The target is a histidine kinase from Novosphingobium sp., possibly a single domain of it.

Target sequence: MDEDTAELVSHLCTRIGIIMEDASVVALTLGSSDAEQRADGLQQLERSAMQISRLLQAALALHEGGRPELDHPT

Starting minibinder: MSKEEAKEILEEVVKIMIKREKRKLKKGGKKVKNKKDVKKIKSIIEMIDEIEEKLKELIKSFDDENRKYDYAEKSFHLSLIKSMLETLLKA

Modelled complex:
């Protein structure tokens, strides 16, 4: 994997970590939330999970594409 | 204090906080009964399980101590979120 691709994967992983940290705070506050705040928190957790999944899929694609998995034409 | 010792202390504090927040959910009778919200919680948990699998796949190809630490931290956050959601379903 070249250096530029490794940097992109690293940036994606950093962004994923930030979203996870923010989502953890939302999850921890559910215990002191009323029904409206809980619904908002669940919607936020859903959005966070979707975003994490998209970023992780991108990181996997870049990481896989950086490996020498050559099609053997001929 | 080493970086590893600081992390262990932080993890222990966060575990205590999680236990406290779980007790609040149970004591407050905050069990989610709305079918739409139950479906959303279950969907989020399923997404978390899938994210954990993909994260393991990504990290297993890294042979770097910082990457292993990054995985443990990320896995901890996912476990925390999942545990709170499971408590909402069962409280």
């Amino acid at each position: 994997m070249d250096e530029d691709t490794a940097e992109l994967v690293s940036h994606l992983c950093t962004r994923i970590g930030i979203i996870m940290e923010d989502a953890s705070v939302v999850a921890l506050t559910l215990g002191s939330s009323d029904a409206e705040q809980r619904a908002d928190g669940l919607q936020q957790l859903e959005r966070s999970a979707m975003q994490i999944s998209r970023l992780l899929q991108a990181a996997l694609a870049l990481h896989e594409g950086g490996r020498p998995e050559l099609d053997h034409p001929t | 204090m080493s970086k590893e010792e600081a992390k262990e202390i932080l993890e222990e504090v966060v575990k205590i906080m999680i236990k406290r927040e779980k007790r609040k959910l149970k004591k407050g009778g905050k069990k989610v009964k709305n079918k739409k919200d139950v479906k959303k919680i279950k969907s989020i948990i399923e997404m978390i399980d899938e994210i954990e699998e993909k994260l393991k796949e990504l990290i297993k190809s890294f042979d770097d101590e910082n990457r292993k630490y990054d995985y443990a931290e990320k896995s901890f956050h996912l476990s925390l979120i999942k545990s709170m959601l499971e408590t909402l379903l069962k409280a």

Every structure here is computed, and every gain, loss or neutral effect is an estimate rather than a measurement.

## Mutant 1

With D37H and K40R, the binder likely ranks alongside the starting design. Both sit in binder helix 2. R40 keeps the lysine's positive charge, its salt bridge to target E46 and its packing against target L42, while H37 gives up the aspartate's contact with that leucine. The starting sequence remains the working design.

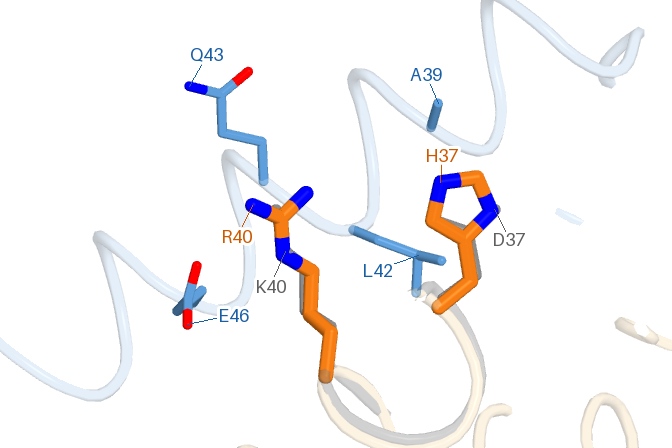
K40R and D37H near target L42 and E46, with old side chains gray, new ones orange and target residues blue. Throughout, dashed lines are the polar contacts of just the one model drawn; the text follows the consensus of the predictions, so the two can differ.

## Mutant 2

Once I51L and M84I are in the sequence, predicted affinity is essentially unchanged. In helix 2, L51 still lies against target A49, I52 and S53 and adds L56. In helix 3, I84 keeps target A27 and adds L28. Both substitutions preserve hydrophobic character, and contacts elsewhere are both gained and lost. Neither is kept.

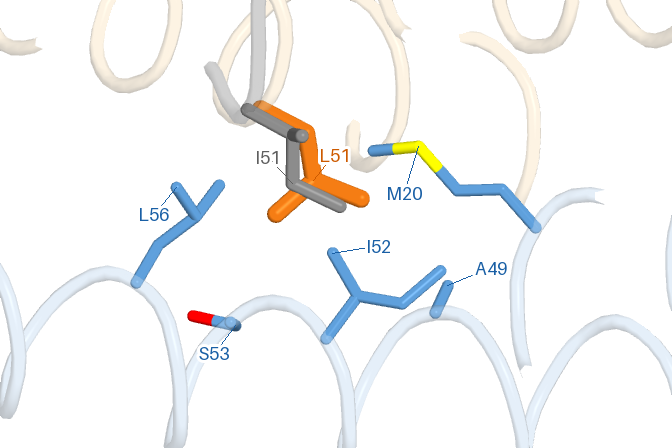
I51L beside target A49, I52, S53 and L56.

## Mutant 3

Summary for L25S, K30H, I44R and M84Y: a large predicted setback, with no reliable placement on the target. In the working design, L25 touches target G31, K30 hydrogen-bonds to the backbone of target S33, I44 meets target L45 and E46, and M84 rests on target A27. Charge at 44 or bulk at 84 could disrupt nonpolar packing, but the causes cannot be separated.

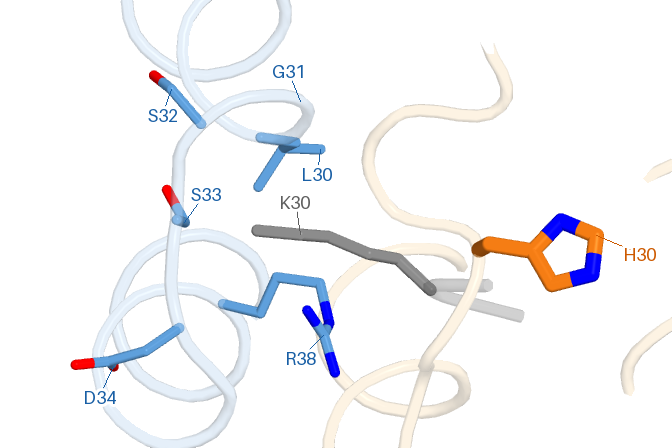
K30H, laid onto the earlier design's pose, near target S33 and R38.

## Mutant 4

With K54Y and F62V, the binder likely ranks below the working design. Y54 keeps the lysine's contacts with target L56 and L60 and adds Q57. In the loop after helix 2, V62 only grazes target H63, which the phenylalanine lay against. That lost reach may be the cost, although a rigid ring at 54 could also contribute.

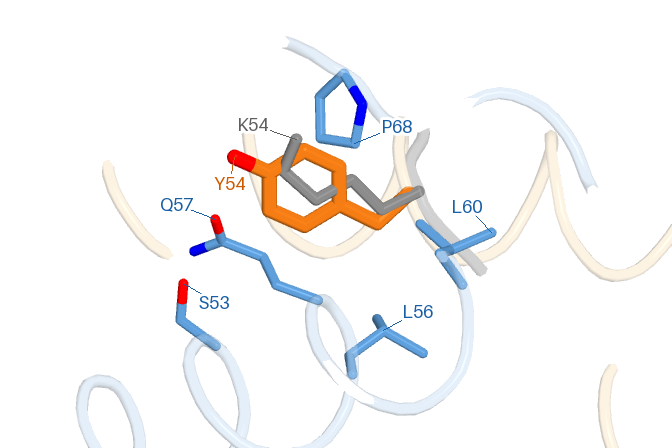
K54Y beside target L56, Q57 and L60.

## Mutant 5

Once K40P and L80A are in the sequence, affinity is expected to be lower. P40 loses the packing on target L42 and the salt bridge to target E46, and proline tends to disturb a helix. A80 no longer reaches target S24 and L28 as the leucine did. Either loss could matter.

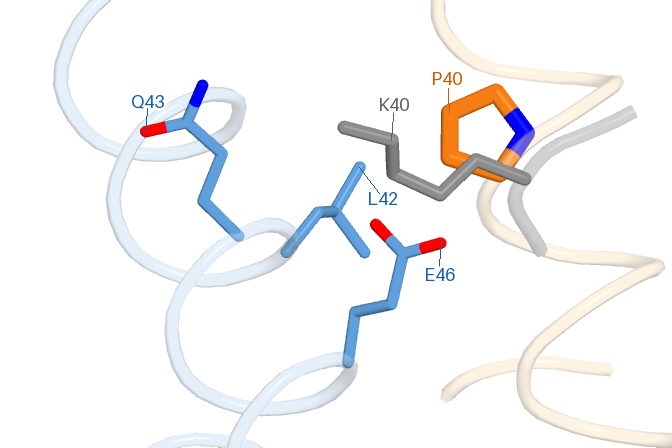
K40P near target L42 and E46.

## Mutant 6

Summary for L55A, L58K, L80K and L85F: a severe predicted setback, leaving the binding mode uncertain. The original L55 contacts target L56, L58 covers target A59, L60 and H63, and L80 meets target S24 and L28, while L85 only skims the target. Shrinking or charging these leucines plausibly removes much of the hydrophobic interface.

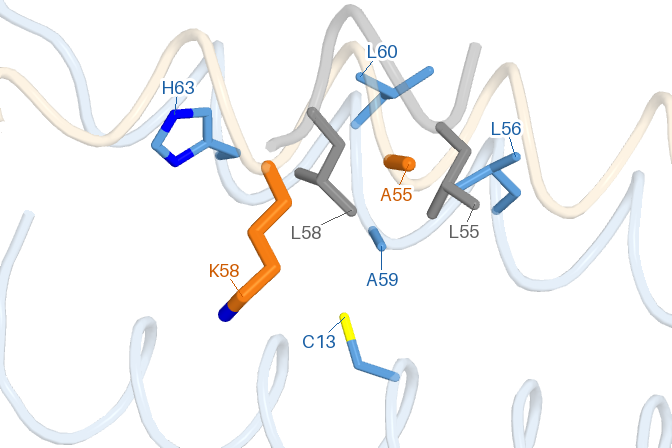
L58K and L55A, laid onto the earlier design's pose, near target L56, A59, L60 and H63.

## Mutant 7

With K40R and L78R, the binder likely ranks below the working design. R40 preserves the salt bridge to target E46 and also touches target Q43. R78 still contacts target M20, but puts a charge where leucine offered a nonpolar partner. Since mutant 1 tolerates K40R, L78R is the likelier cause.

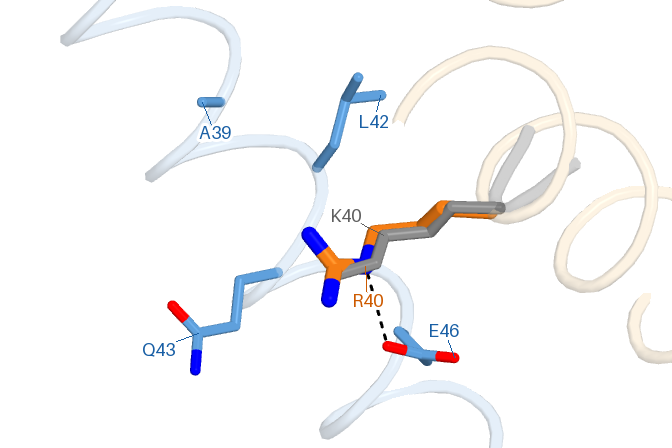
K40R beside target L42, Q43 and E46.

## Mutant 8

Once K24R and L88Y are in the sequence, predicted affinity stays about the same. Binder position 24, in helix 1, hardly reaches the target with either residue. Near the end of helix 3, Y88 gains a hydrogen bond to target R38 but loses the leucine's contact with target L30. The binder's K30 also loses its hydrogen bond, so the effects may cancel. The pair is not kept.

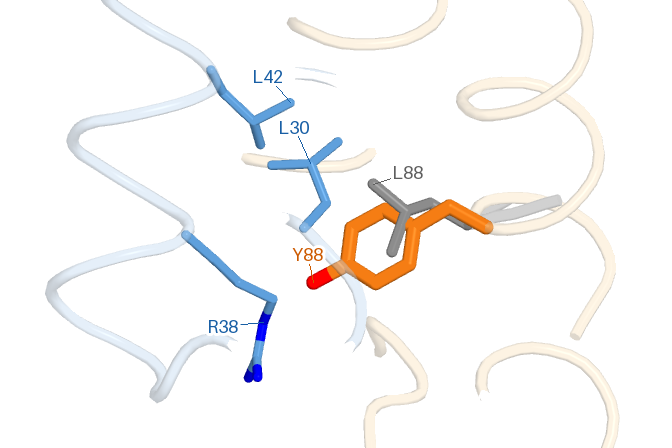
L88Y near target L30 and R38.

## Mutant 9

Summary for M17Q and H77G: a predicted setback. Q17 sits more closely against target L28 than the methionine did. G77, however, gives up the histidine's packing on target M20 and E21 and its hydrogen bond to target S24. Glycine also favors helices poorly, so position 77 is the more plausible culprit.

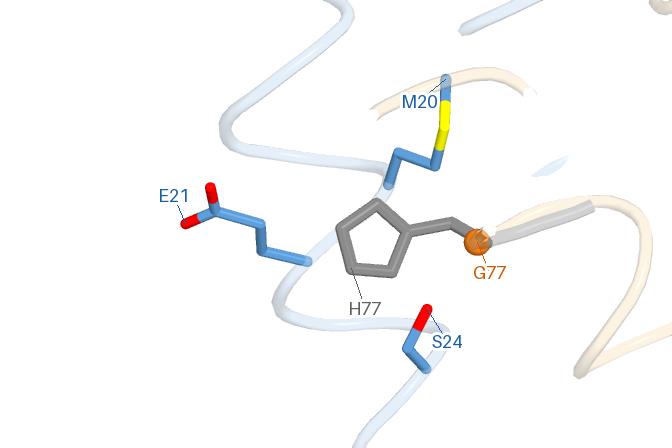
H77G opposite target M20, E21 and S24.

## Mutant 10

With K30Y and E57L, the binder likely ranks level with the working design. In the loop after helix 1, Y30 trades the hydrogen bond to target S33 for packing against target R38. L57 largely loses contact with target L60. Both remove a like-charge pairing, with target R38 and E64 respectively, yet there is no net benefit and neither is kept.

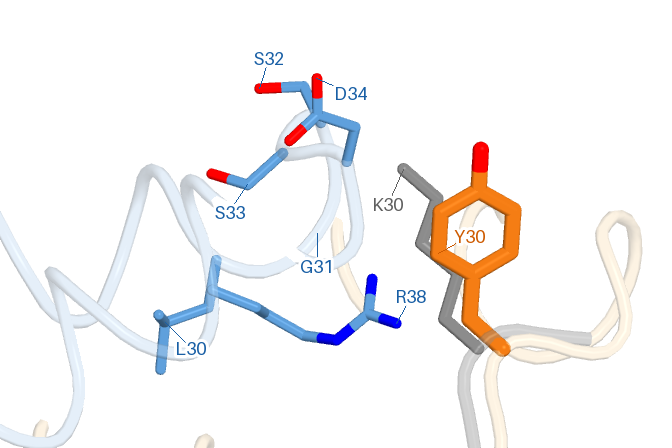
K30Y near target S33 and R38.

## Mutant 11

Once K24F and I44Q are in the sequence, affinity is predicted to be much lower, and no dependable complex emerges. K24 only brushes target G31, whereas I44 lies against target L45 and E46. Together with mutant 3, this suggests that position 44 needs a nonpolar side chain, though neither mutant changes it alone.

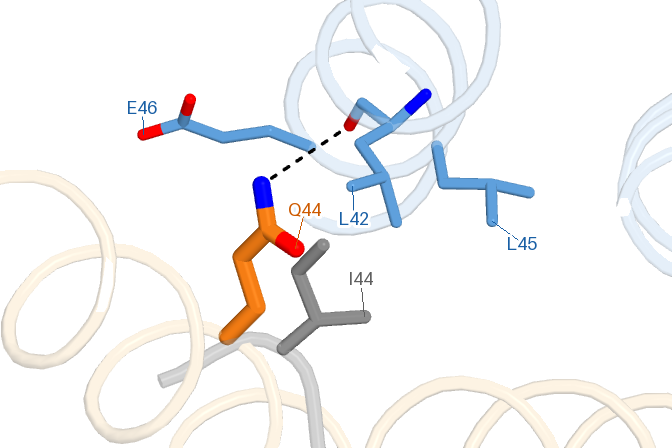
I44Q near target L42, L45 and E46.

## Mutant 12

Summary for V14A, I51F, K54E and H77Q: a major predicted setback, with no trustworthy pose. V14 makes no steady target contact, so shrinking it may affect the binder's own fold. Phenylalanine may crowd the space I51 fills by target A49, I52 and S53. E54 brings a shorter, acidic side chain to target L56 and L60, and Q77 removes the ring beside target M20.

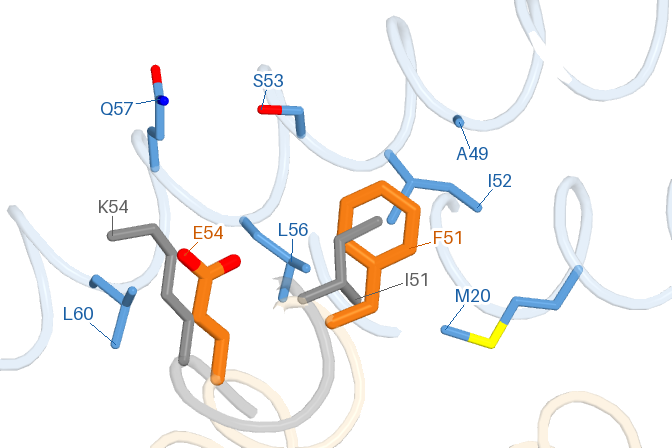
I51F and K54E near target A49, I52, S53, L56 and L60.

## Mutant 13

With K54E, S61F, L80A and I81K, the binder likely ranks far below the working design, and its position on the target is unresolved. I81 normally nestles among target A23, S24, A27 and L45, a mostly nonpolar site that should suit lysine poorly. F61 cannot make the serine's hydrogen bond to target H63, and K54E and L80A both recur from weaker mutants. No single substitution can be blamed.

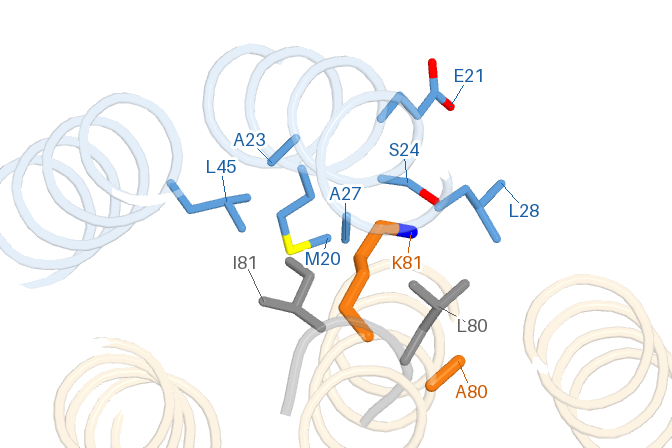
I81K and L80A near target A23, S24, A27, L28 and L45.

## Mutant 14

Once K54M and F62E are in the sequence, predicted affinity is higher. M54 keeps target L56 and L60 and adds S53 and Q57. Being flexible and nonpolar, it may fit these leucines better than tyrosine or a charged residue. E62 stays against target H63 and gains a hydrogen bond that neither phenylalanine nor valine can offer. Either or both may be responsible, and this mutant becomes the working design.

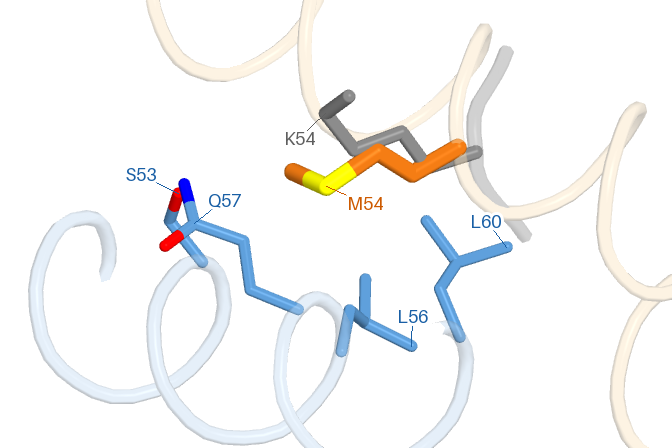
K54M beside target S53, L56, Q57 and L60.

## Mutant 15

Summary for I51L, D70Q, H77K and M84I: a predicted improvement. L51 and I84 keep their predecessors' contacts, and Q70, like the aspartate, only skims target C13. K77 still lies along target M20 but exchanges the hydrogen bond to target S24 for a salt bridge with target E21. Since I51L and M84I are neutral together in mutant 2, this charge pairing is a plausible explanation, though untested alone. All four enter the working design.

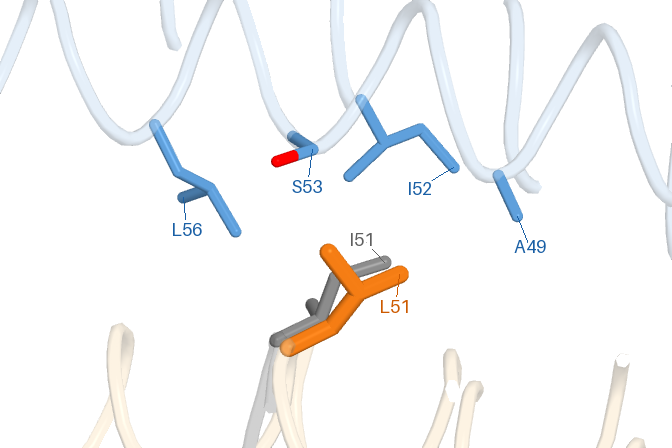
I51L beside target A49, I52, S53 and L56.

## Mutant 16

With L25F and L85F, the binder likely ranks far below the working design. Position 25 has no steady target contact before or after. F85 presses on target L45, which the leucine only grazed, but the pose shifts: K77 loses its contact with target M20, and I81 with target A23. The larger rings may be pushing the helices out of alignment.

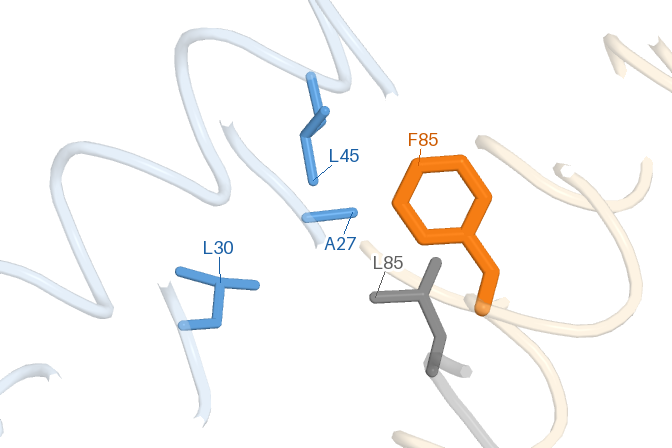
L85F near target A27, L30 and L45.

## Mutant 17

Once V32I and K74L are in the sequence, affinity is expected to be unchanged. I32 rests against target R38 as the valine did, and L74 covers the same target C13, I16 and M20 as the lysine. This suggests that the lysine's hydrocarbon stem matters more than its charge here. Neither substitution is kept.

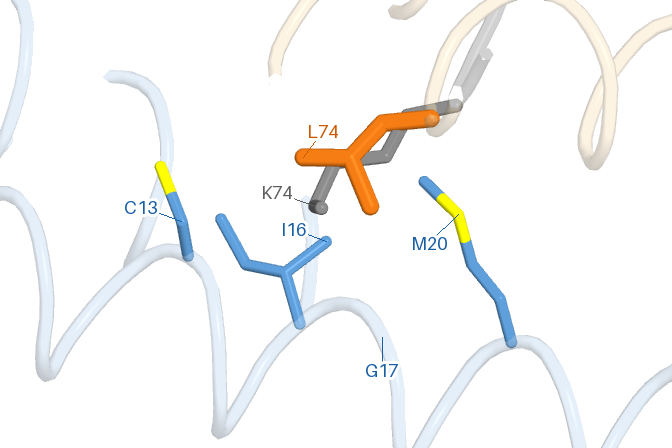
K74L beside target C13, I16 and M20.

## What the predictions favor

The best design overall is mutant 15, which carries I51L, K54M, F62E, D70Q, H77K and M84I. It is predicted to bind better than the start, with a confidently modelled interface.

Final sequence: MSKEEAKEILEEVVKIMIKREKRKLKKGGKKVKNKKDVKKIKSIIEMIDELEEMLKELIKSEDDENRKYQYAEKSFKLSLIKSILETLLKA

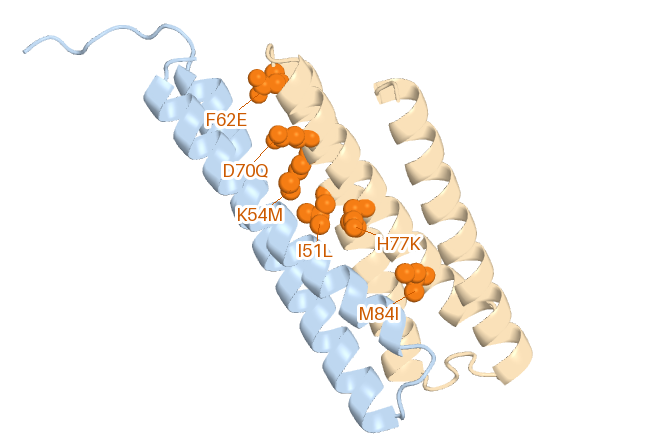
The final complex, with the target pale blue, the binder pale orange and side chains that differ from the start as orange spheres.

The predictions favor a mostly aliphatic face on binder helices 2 and 3. On helix 2, I41, I44, M47, L51, M54, L55 and L58 cover the target from L42 to H63. On helix 3, L78, I81, I84 and L88 cover the target from M20 to L30. Isoleucine or leucine serves at binder position 51, methionine or isoleucine at 84, and lysine or leucine at 74.

Around this face, the favored polar residues have specific partners: lysine or arginine at binder position 40 for target E46, lysine at 77 for target E21, and glutamate at 62 for target H63.

The weaker mutants argue against polar or charged residues at binder positions 44, 58, 78 and 81, smaller side chains at 55, 77 and 80, proline at 40, and phenylalanine at 51 or 85. Every mutant changes several positions, so each of these preferences is an inference.